The starting design was an antibody Fv for which no reliable binding pose could be found on its target, a KfrA N-terminal DNA-binding domain-containing protein from Sphingomonas.

Target sequence: MMTEQITTVERAFELARSGACSSVNDLRQRLRREGYDAVHLHLHGASINKQLVDLMHAAKGSSGAE

Starting design: VH: QVQLVQSGAEVVKPGASVKVSCKASGYTITSYSTHWVRQAPGQGLEWIGSILAKIGLINYAQKFQGRATLTVDTSISTAYMELSRLRSDDTAVYYCTRFDYYQGRPFDVWGKGTTVTVSS VL: DIVMTQTPLSLSVTPGQPASISCKSSQSYVNEKGNTLLSWYLQKPGQSPQSLIYKVSNRYSGVPDRFSGSGSGTDFTLKISRVEAEDVGVYYCGQASNYIMTFGSGTKVEIK

Predicted starting complex, target first:
């Protein structure tokens, strides 16, 4: 069985849930450092950005202080 | 054998909601995004939205934003599409299908469709 | 906001003759592997849609080789080299971008 590469969107959701990123721009910079290309293209759209923001907010809420 | 088995036909009143199910067998539902497509009588295919349960990513066509709700219960390998505040022009056949986006093979398997009739 | 424009809207073909359907997108998109996710579907009368072509030119298993897809960027074509009676139905193109599918309006193919 071949292991599939994790997509930019999949990695973005992992990072947002981890609590390691404080903004979508921070998350995009992190993705670029991890070697993902064309991050803005793959994360384009108000729906994706809102979901990422909501995940980052939830991660801060469950870990306590903002 | 890969299959998508959909729930039976529904007749509902305007203003109500309907929830259509789509049970996946023969594959891991979290490995594919599940897509919902409808077709009103005599009309073309209309994409409603998609859900990738693996990560919780959900997309809706703008027309359905705020009315459609997509969910997946991974414990029973079943996707759901709920459409609220129904109108007569929501009368259509509703299909579920799957997509391995990364491999670039969309909609290789389709459900048989669920007819939803909104009686005015 | 991708818009798919499909032409012609209907097509009457003599059996055994070629047919060609055009699909134009308002903007190009490639996935992370560099693939254009342009696909073609056929809905025969009274049936669910069935998939014909993915990634511009690749046939799904069981699709006869008289169906071929081509194109790049924003311009795509489905060709049927010799139309048969079983090919009657409505053909749709679709372009996927980031887990979103956008369909063309359809082309009805009839036998004359």
């Amino acid at each position: 069985m071949m292991t599939e590469q994790i997509t930019t969107v999949e990695r973005a959701f992992e990072l947002a849930r981890s609590g390691a990123c404080s903004s979508v721009n921070d998350l995009r910079q992190r993705l670029r450092r991890e070697g993902y290309d064309a991050v803005h293209l793959h994360l384009h759209g108000a729906s994706i950005n809102k979901q990422l923001v909501d995940l980052m907010h939830a991660a801060k809420g469950s870990s306590g202080a903002e | 054998q890969v299959q998508l088995v959909q729930s039976g036909a529904e007749v509902v009143k305007p203003g109500a909601s309907v929830k259509v199910s789509c049970k996946a067998s023969g594959y891991t539902i979290t490995s594919y995004s599940t897509h919902w497509v409808r077709q009103a009588p005599g009309q073309g295919l209309e994409w409603i939205g998609s859900i990738l349960a693996k990560i919780g990513l959900i997309n809706y066509a703008q027309k359905f934003q705020g009315r459609a709700t997509l969910t997946v219960d991974t414990s029973i390998s079943t996707a759901y599409m709920e459409l609220s505040r129904l109108r007569s022009d929501d009368t259509a056949v509703y299909y579920c299908t799957r997509f391995d986006y990364y491999q670039g093979r969309p909609f290789d398997v389709w459900g048989k469709g669920t007819t939803v009739t909104v009686s005015s | 906001d991708i818009v798919m424009t499909q032409t012609p809207l209907s097509l009457s073909v003599t059996p055994g003759q070629p047919a060609s359907i055009s699909c134009k997108s308002s903007q190009s998109y490639v996935n992370e592997k560099g693939n254009t996710l342009l696909s073609w579907y056929l809905q025969k009368p009274g049936q669910s849609p069935q998939s014909l072509i993915y990634k511009v030119s690749n046939r799904y298993s069981g699709v006869p080789d008289r169906f071929s897809g081509s194109g790049s960027g924003t311009d795509f074509t489905l060709k049927i080299s010799r139309v048969e009676a079983e090919d009657v139905g409505v053909y749709y193109c679709g372009q996927a971008s980031n887990y979103i599918m956008t369909f063309g309006s359809g082309t009805k193919v009839e036998i004359k």

All structures, and all effects of a change on binding, were computed rather than measured. Antibody residues carry the prefix H: (heavy chain) or L: (light chain) and are numbered sequentially along each chain, while target residues have no prefix. Each variant was built on, and compared with, the best design up to that point, called the baseline.

## Variant 1: L:K33Y

The replacement L:K33Y exchanged a lysine in CDR-L1 for tyrosine. Without a settled pose, the lysine had no assignable contacts. The variant ranked worse than the starting design. It also lacked a reliable pose, so no structural explanation was available.

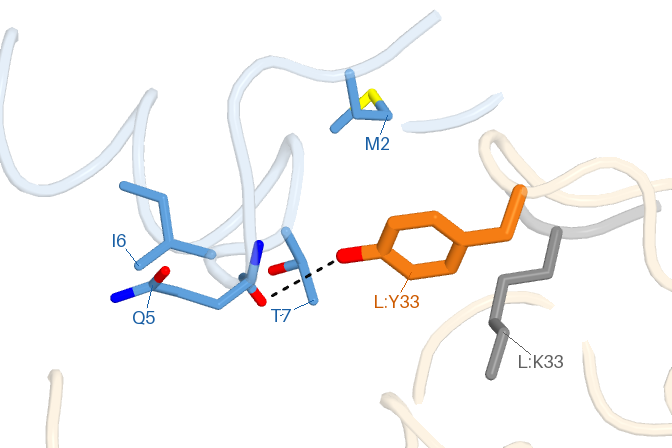
L:K33Y near target M2, Q5, I6 and T7, with the old side chain in gray, the new one in orange and target residues in blue, as in all close-ups. Throughout, dashed lines are the polar contacts of just the one model drawn; the text follows the consensus of the predictions, so the two can differ.

## Variant 2: L:N98Y

In CDR-L3, L:N98Y put an aromatic ring in place of an asparagine whose partners were likewise unknown. The change was predicted to diminish binding. The complex remained ill defined, leaving the cause open.

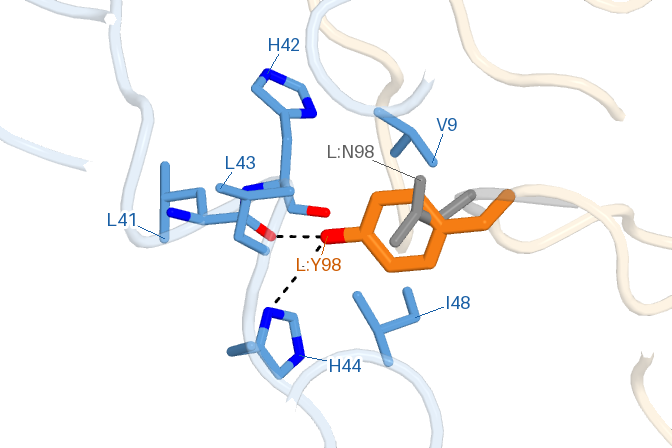
L:N98Y with target V9, L41 to H44, and I48.

## Variant 3: H:K54R, H:L57Y, H:I58F

Three CDR-H2 residues, none with defined contacts, were changed together by H:K54R, H:L57Y and H:I58F. This variant scored far above the starting design and became the baseline.

A definite pose emerged. H:R54 formed a salt bridge with E10, and H:Y57 lay against V9, F13, I48 and Q51. H:F58 rested on Q51 and hydrogen-bonded to it through its own backbone. Tyrosine plausibly suited this helical surface because its ring could cover a hydrophobic patch while its hydroxyl tolerated the polar rim, although the variant did not separate the three contributions.

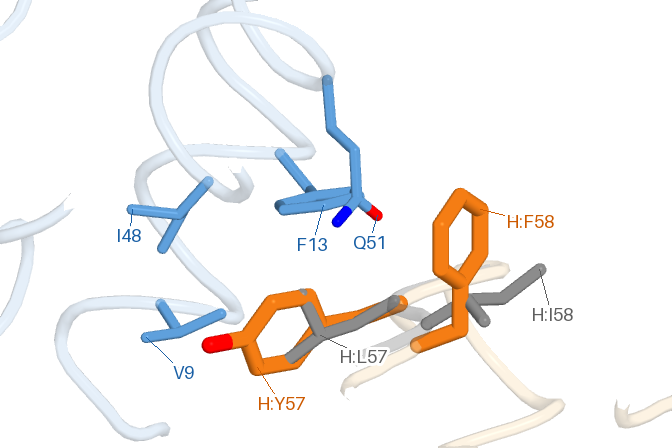
H:L57Y and H:I58F with target V9, F13, I48 and Q51.

## Variant 4: H:Y101K, L:N31D, L:E32P

H:Y101K altered a CDR-H3 tyrosine that leaned on T7, while L:N31D and L:E32P altered CDR-L1. L:N31 had only grazed target H42, whereas L:E32 had contacted T7 and H42 and hydrogen-bonded to the backbone and side chain of T8. The combination was predicted to be deleterious.

H:K101 gained a salt bridge with E10, but L:D31 made no lasting contact and L:P32 retained only H42. L:Y29 and L:N98 also lost their hydrogen bonds to that histidine. Proline cannot reproduce the polar bonds of glutamate, and the light-chain losses may have outweighed the gains.

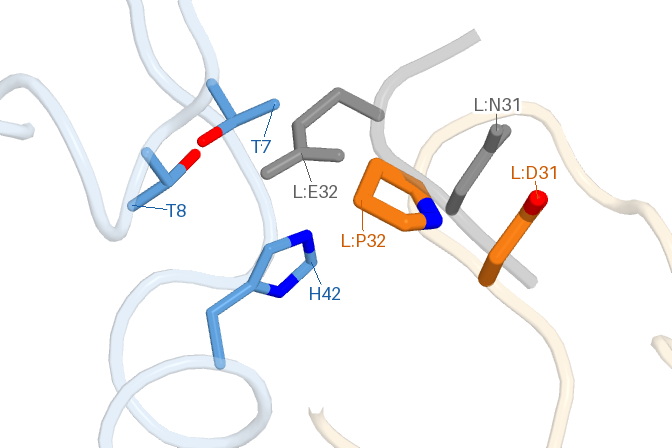
L:E32P and L:N31D with target T7, T8 and H42.

## Variant 5: H:I55F, H:Y102W, L:Y99H

This variant combined H:I55F, H:Y102W and L:Y99H. In the baseline, H:I55 sat against V9, E10 and F13, with its backbone bonded to R17. H:Y102 lay along Q5, I6 and T7 and bonded to the Q5 backbone, and L:Y99 hydrogen-bonded to T7. The result was expected to be a weaker binder.

H:F55 shifted to I6, E10 and E14, and H:W102 to E4 and Q5. L:H99 bonded to E10, which lost its salt bridge with H:R54. Phenylalanine may have been too bulky for the site beside F13, though either of the other replacements could have contributed.

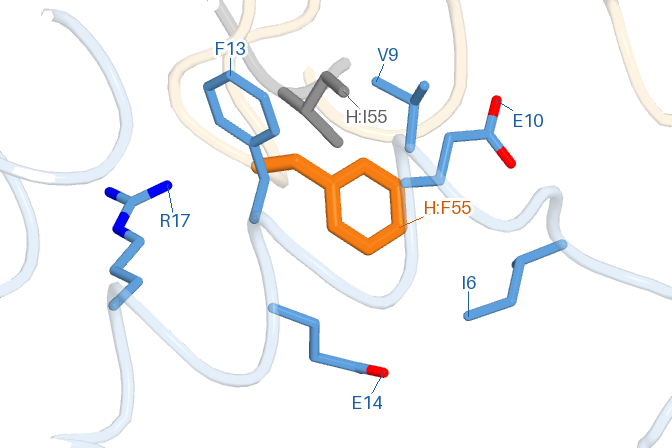
H:I55F among target I6, V9, E10, F13, E14 and R17.

## Variant 6: H:Y57Q, L:V30T, L:Y99S

H:Y57Q removed the ring covering V9, F13, I48 and Q51. It came with L:V30T, at a valine that brushed target L41 and H42, and L:Y99S, at the tyrosine bonded to T7. The variant ranked far worse and could no longer be placed reliably on the target. Exchanging two interface rings for smaller polar groups probably removed too much packing surface.

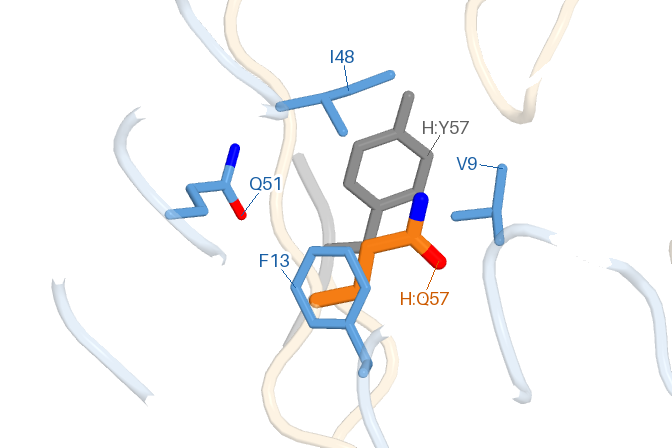
H:Y57Q with target V9, F13, I48 and Q51.

## Variant 7: H:F58H, L:E32L, L:N98T

H:F58H changed the residue resting on Q51, L:E32L the glutamate bonded to T8, and L:N98T an asparagine bonded to the backbone of target H42. Together they scored below the baseline.

H:H58 formed hydrogen bonds with S47 and Q51, and L:T98 bonded to H42 while touching T7 and V9. However, L:L32 left T8 for Y36 and D37, and the neighboring H:I55 and H:Y57 lost contact with V9 and Q51, respectively. The new hydrogen bonds apparently did not compensate for those lost and for the looser packing.

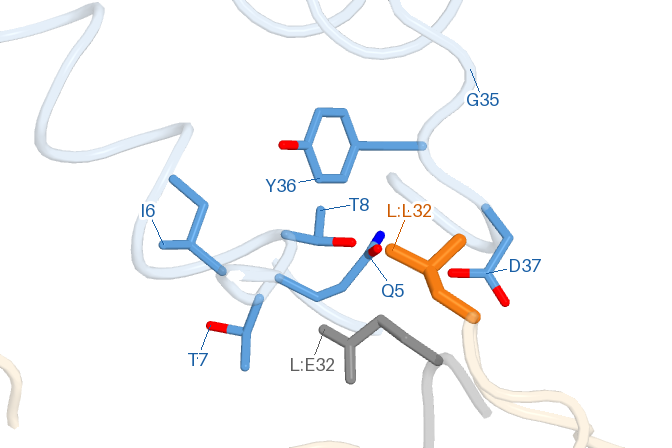
L:E32L with target Q5 to T8 and G35 to D37.

## Variant 8: H:Y57N, H:D100S, L:N31H

H:Y57N shortened the side chain spanning the hydrophobic patch. It was accompanied by H:D100S, at a CDR-H3 position with no stable target contact, and L:N31H, at the edge of target H42. The set was predicted to diminish binding. H:N57 reached only F13, and neither of the other new residues engaged the target, making reduced coverage of the patch the likeliest cause.

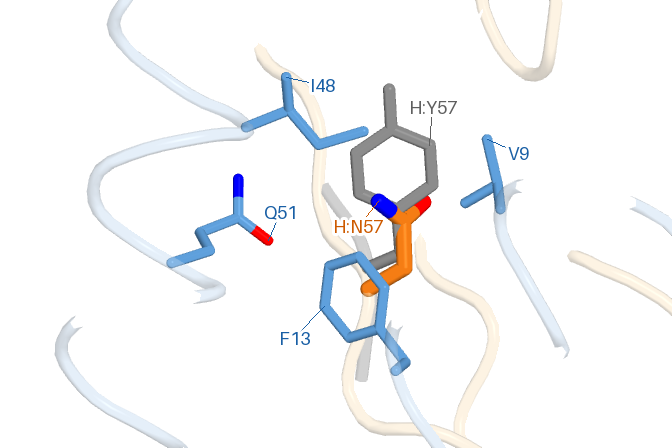
H:Y57N with target V9, F13, I48 and Q51.

## Variant 9: H:G56A, H:Q103G, L:N98F

H:G56A added a methyl group to a glycine that skimmed F13 and Q51, H:Q103G removed a side chain with no steady partner, and L:N98F replaced the asparagine bonded to the H42 backbone. This design was expected to be a much weaker binder.

L:F98 lay against target L41 and H42 without that hydrogen bond, and L:Y29 lost its hold on both. H:A56 made only glancing contacts, and H:G103 no lasting ones. These changes did not readily explain so large a decline. Removing one glycine and introducing another may also have disturbed the loop conformations.

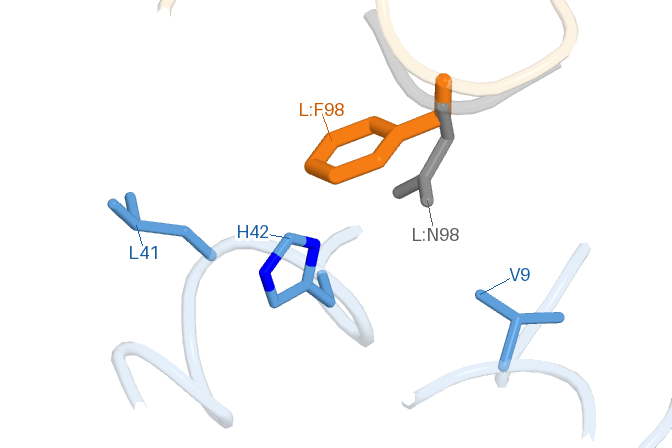
L:N98F with target V9, L41 and H42.

## Variant 10: H:Y102R

The single replacement H:Y102R put a positive charge where tyrosine had lain along Q5, I6 and T7. It was predicted to boost binding and was carried forward.

H:R102 formed a salt bridge with E10, H:Y101 gained packing and a hydrogen bond to the same glutamate, and H:R54 added a salt bridge with E14. Better charge complementarity with this acidic helix face probably accounted for the gain, which came even though L:Y29 and L:N98 lost their hydrogen bonds to target H42.

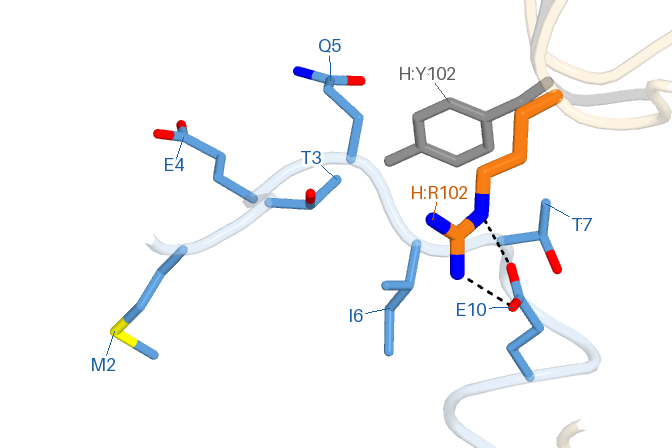
H:Y102R with target M2 to T7 and E10.

## Variant 11: H:I55V, H:R105I, L:Y60L

H:I55V trimmed the isoleucine touching V9, E10 and F13. H:R105I in CDR-H3 and L:Y60L in CDR-L2 changed residues without persistent target contacts. The variant ranked better, and all three replacements entered the baseline.

H:V55 no longer reached V9 but kept E10, F13 and the backbone bond to R17, while the other two positions stayed disengaged. The contacts did not explain the improvement, and no single replacement could be credited.

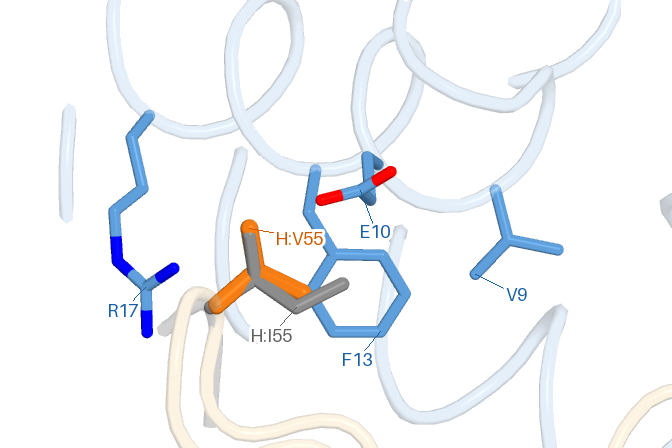
H:I55V with target V9, E10, F13 and R17.

## Variant 12: H:V55I, H:Y57L, L:I100L

H:V55I and H:Y57L restored the starting residues at two positions that both contacted F13, and L:I100L changed a CDR-L3 residue with no steady partner. The variant scored far below the baseline.

H:I55 regained V9 and L:L100 remained unengaged, but H:L57 touched only V9 and F13, giving up I48 and Q51. This suggested that hydrophobicity alone was insufficient there without the reach of the tyrosine ring.

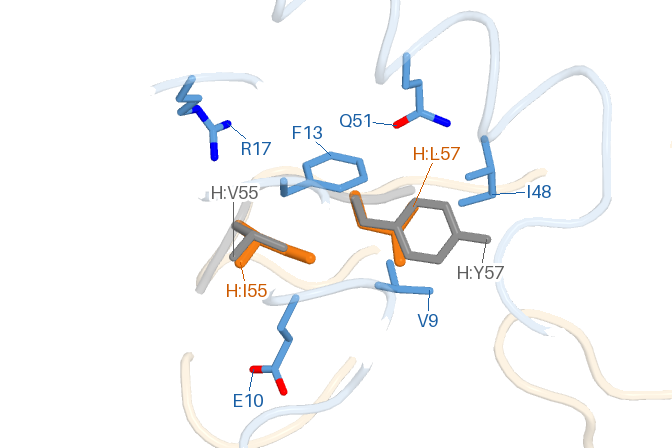
H:Y57L and H:V55I with target V9, E10, F13, R17, I48 and Q51.

## Variant 13: H:Y57R

H:Y57R alone substituted arginine for the tyrosine covering V9, F13, I48 and Q51. It was predicted to be strongly deleterious, and no dependable pose remained. A flexible, charged side chain was presumably a poor match for this largely nonpolar patch, whatever its value beside the glutamates.

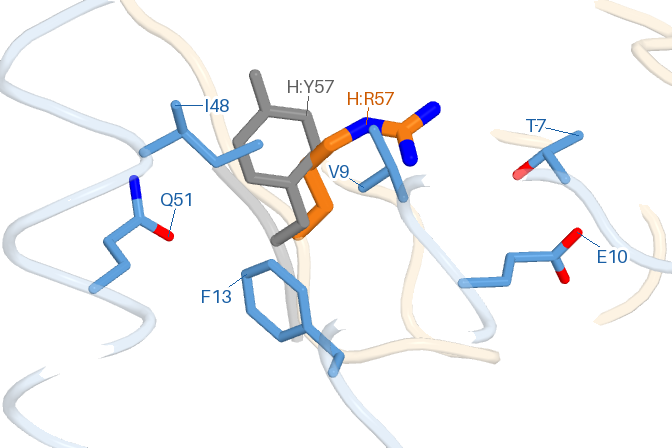
H:Y57R laid onto the earlier design's pose, with target T7, V9, E10, F13, I48 and Q51.

## Variant 14: L:K33Y

L:K33Y recurred, now in a baseline where the lysine had no sustained contact with the target. The replacement was predicted to be roughly neutral and was not retained. L:Y33 rested against E4 and T7 and hydrogen-bonded to the Q5 backbone. Contacts with this N-terminal loop may have repaid little more than the cost of ordering it.

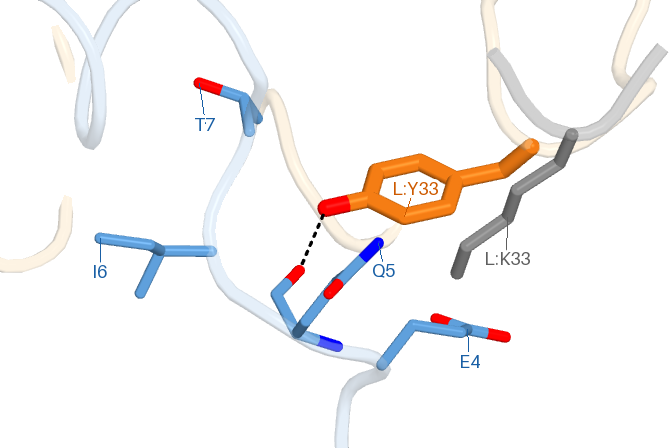
L:K33Y with target E4, Q5, I6 and T7.

## Variant 15: L:Y99S

L:Y99S, this time on its own, shortened the tyrosine that bonded to T7 and, in this baseline, also touched V9. The variant ranked worse. L:S99 made no stable contact, probably because its hydroxyl could not reach T7 and no ring remained to cover V9.

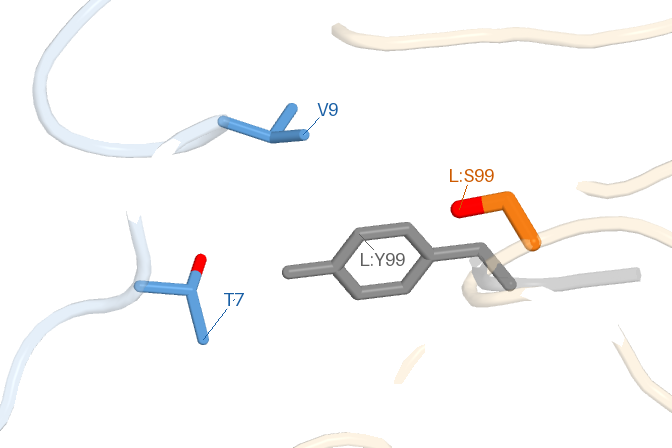
L:Y99S with target T7 and V9.

## The resulting design and the target's preferences

Variant 11 was the best design overall and was expected to be a far stronger binder than the start, with a confidently modelled interface. It carried H:K54R, H:I55V, H:L57Y, H:I58F, H:Y102R, H:R105I and L:Y60L.

Final design: VH: QVQLVQSGAEVVKPGASVKVSCKASGYTITSYSTHWVRQAPGQGLEWIGSILARVGYFNYAQKFQGRATLTVDTSISTAYMELSRLRSDDTAVYYCTRFDYRQGIPFDVWGKGTTVTVSS VL: DIVMTQTPLSLSVTPGQPASISCKSSQSYVNEKGNTLLSWYLQKPGQSPQSLIYKVSNRLSGVPDRFSGSGSGTDFTLKISRVEAEDVGVYYCGQASNYIMTFGSGTKVEIK

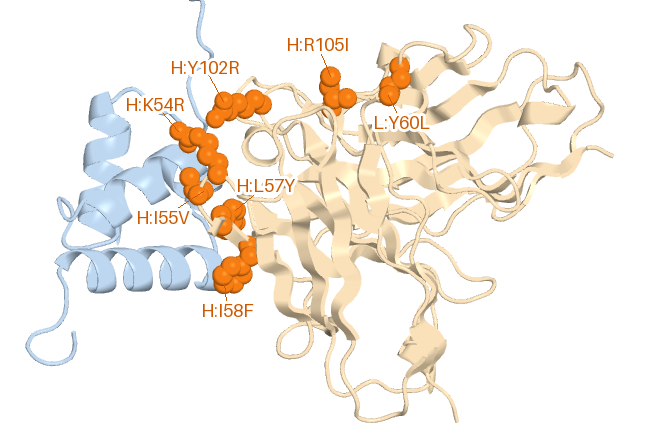
The whole final complex, with the target in pale blue, the binder in pale orange and side chains that differ from the start as orange spheres.

The predictions favored a binder that paired aromatic packing with localized positive charge. H:Y57 spanned V9, F13, I48 and Q51, flanked by H:F58 on Q51 and a compact aliphatic residue, H:V55, beside F13. Arginines at H:54 and H:102 met the acidic face formed by E10 and E14, supported by a hydrogen bond from H:Y101. On the light chain, the favored side chains were long enough to hydrogen-bond to the target's threonines, L:E32 to T8 and L:Y99 to T7.

The predictions argued most clearly against replacing H:Y57, since every variant with glutamine, asparagine, leucine or arginine there ranked worse, and they also disfavored shortening L:Y99. Nonpolar residues at L:32 and a large ring at H:55 were disfavored too, although only in combination with other changes, and no variant replacing L:N98 improved on its baseline. Added contacts at the margins were no guarantee of stronger predicted binding, which appeared to depend more on keeping the hydrophobic patch covered and the glutamates paired.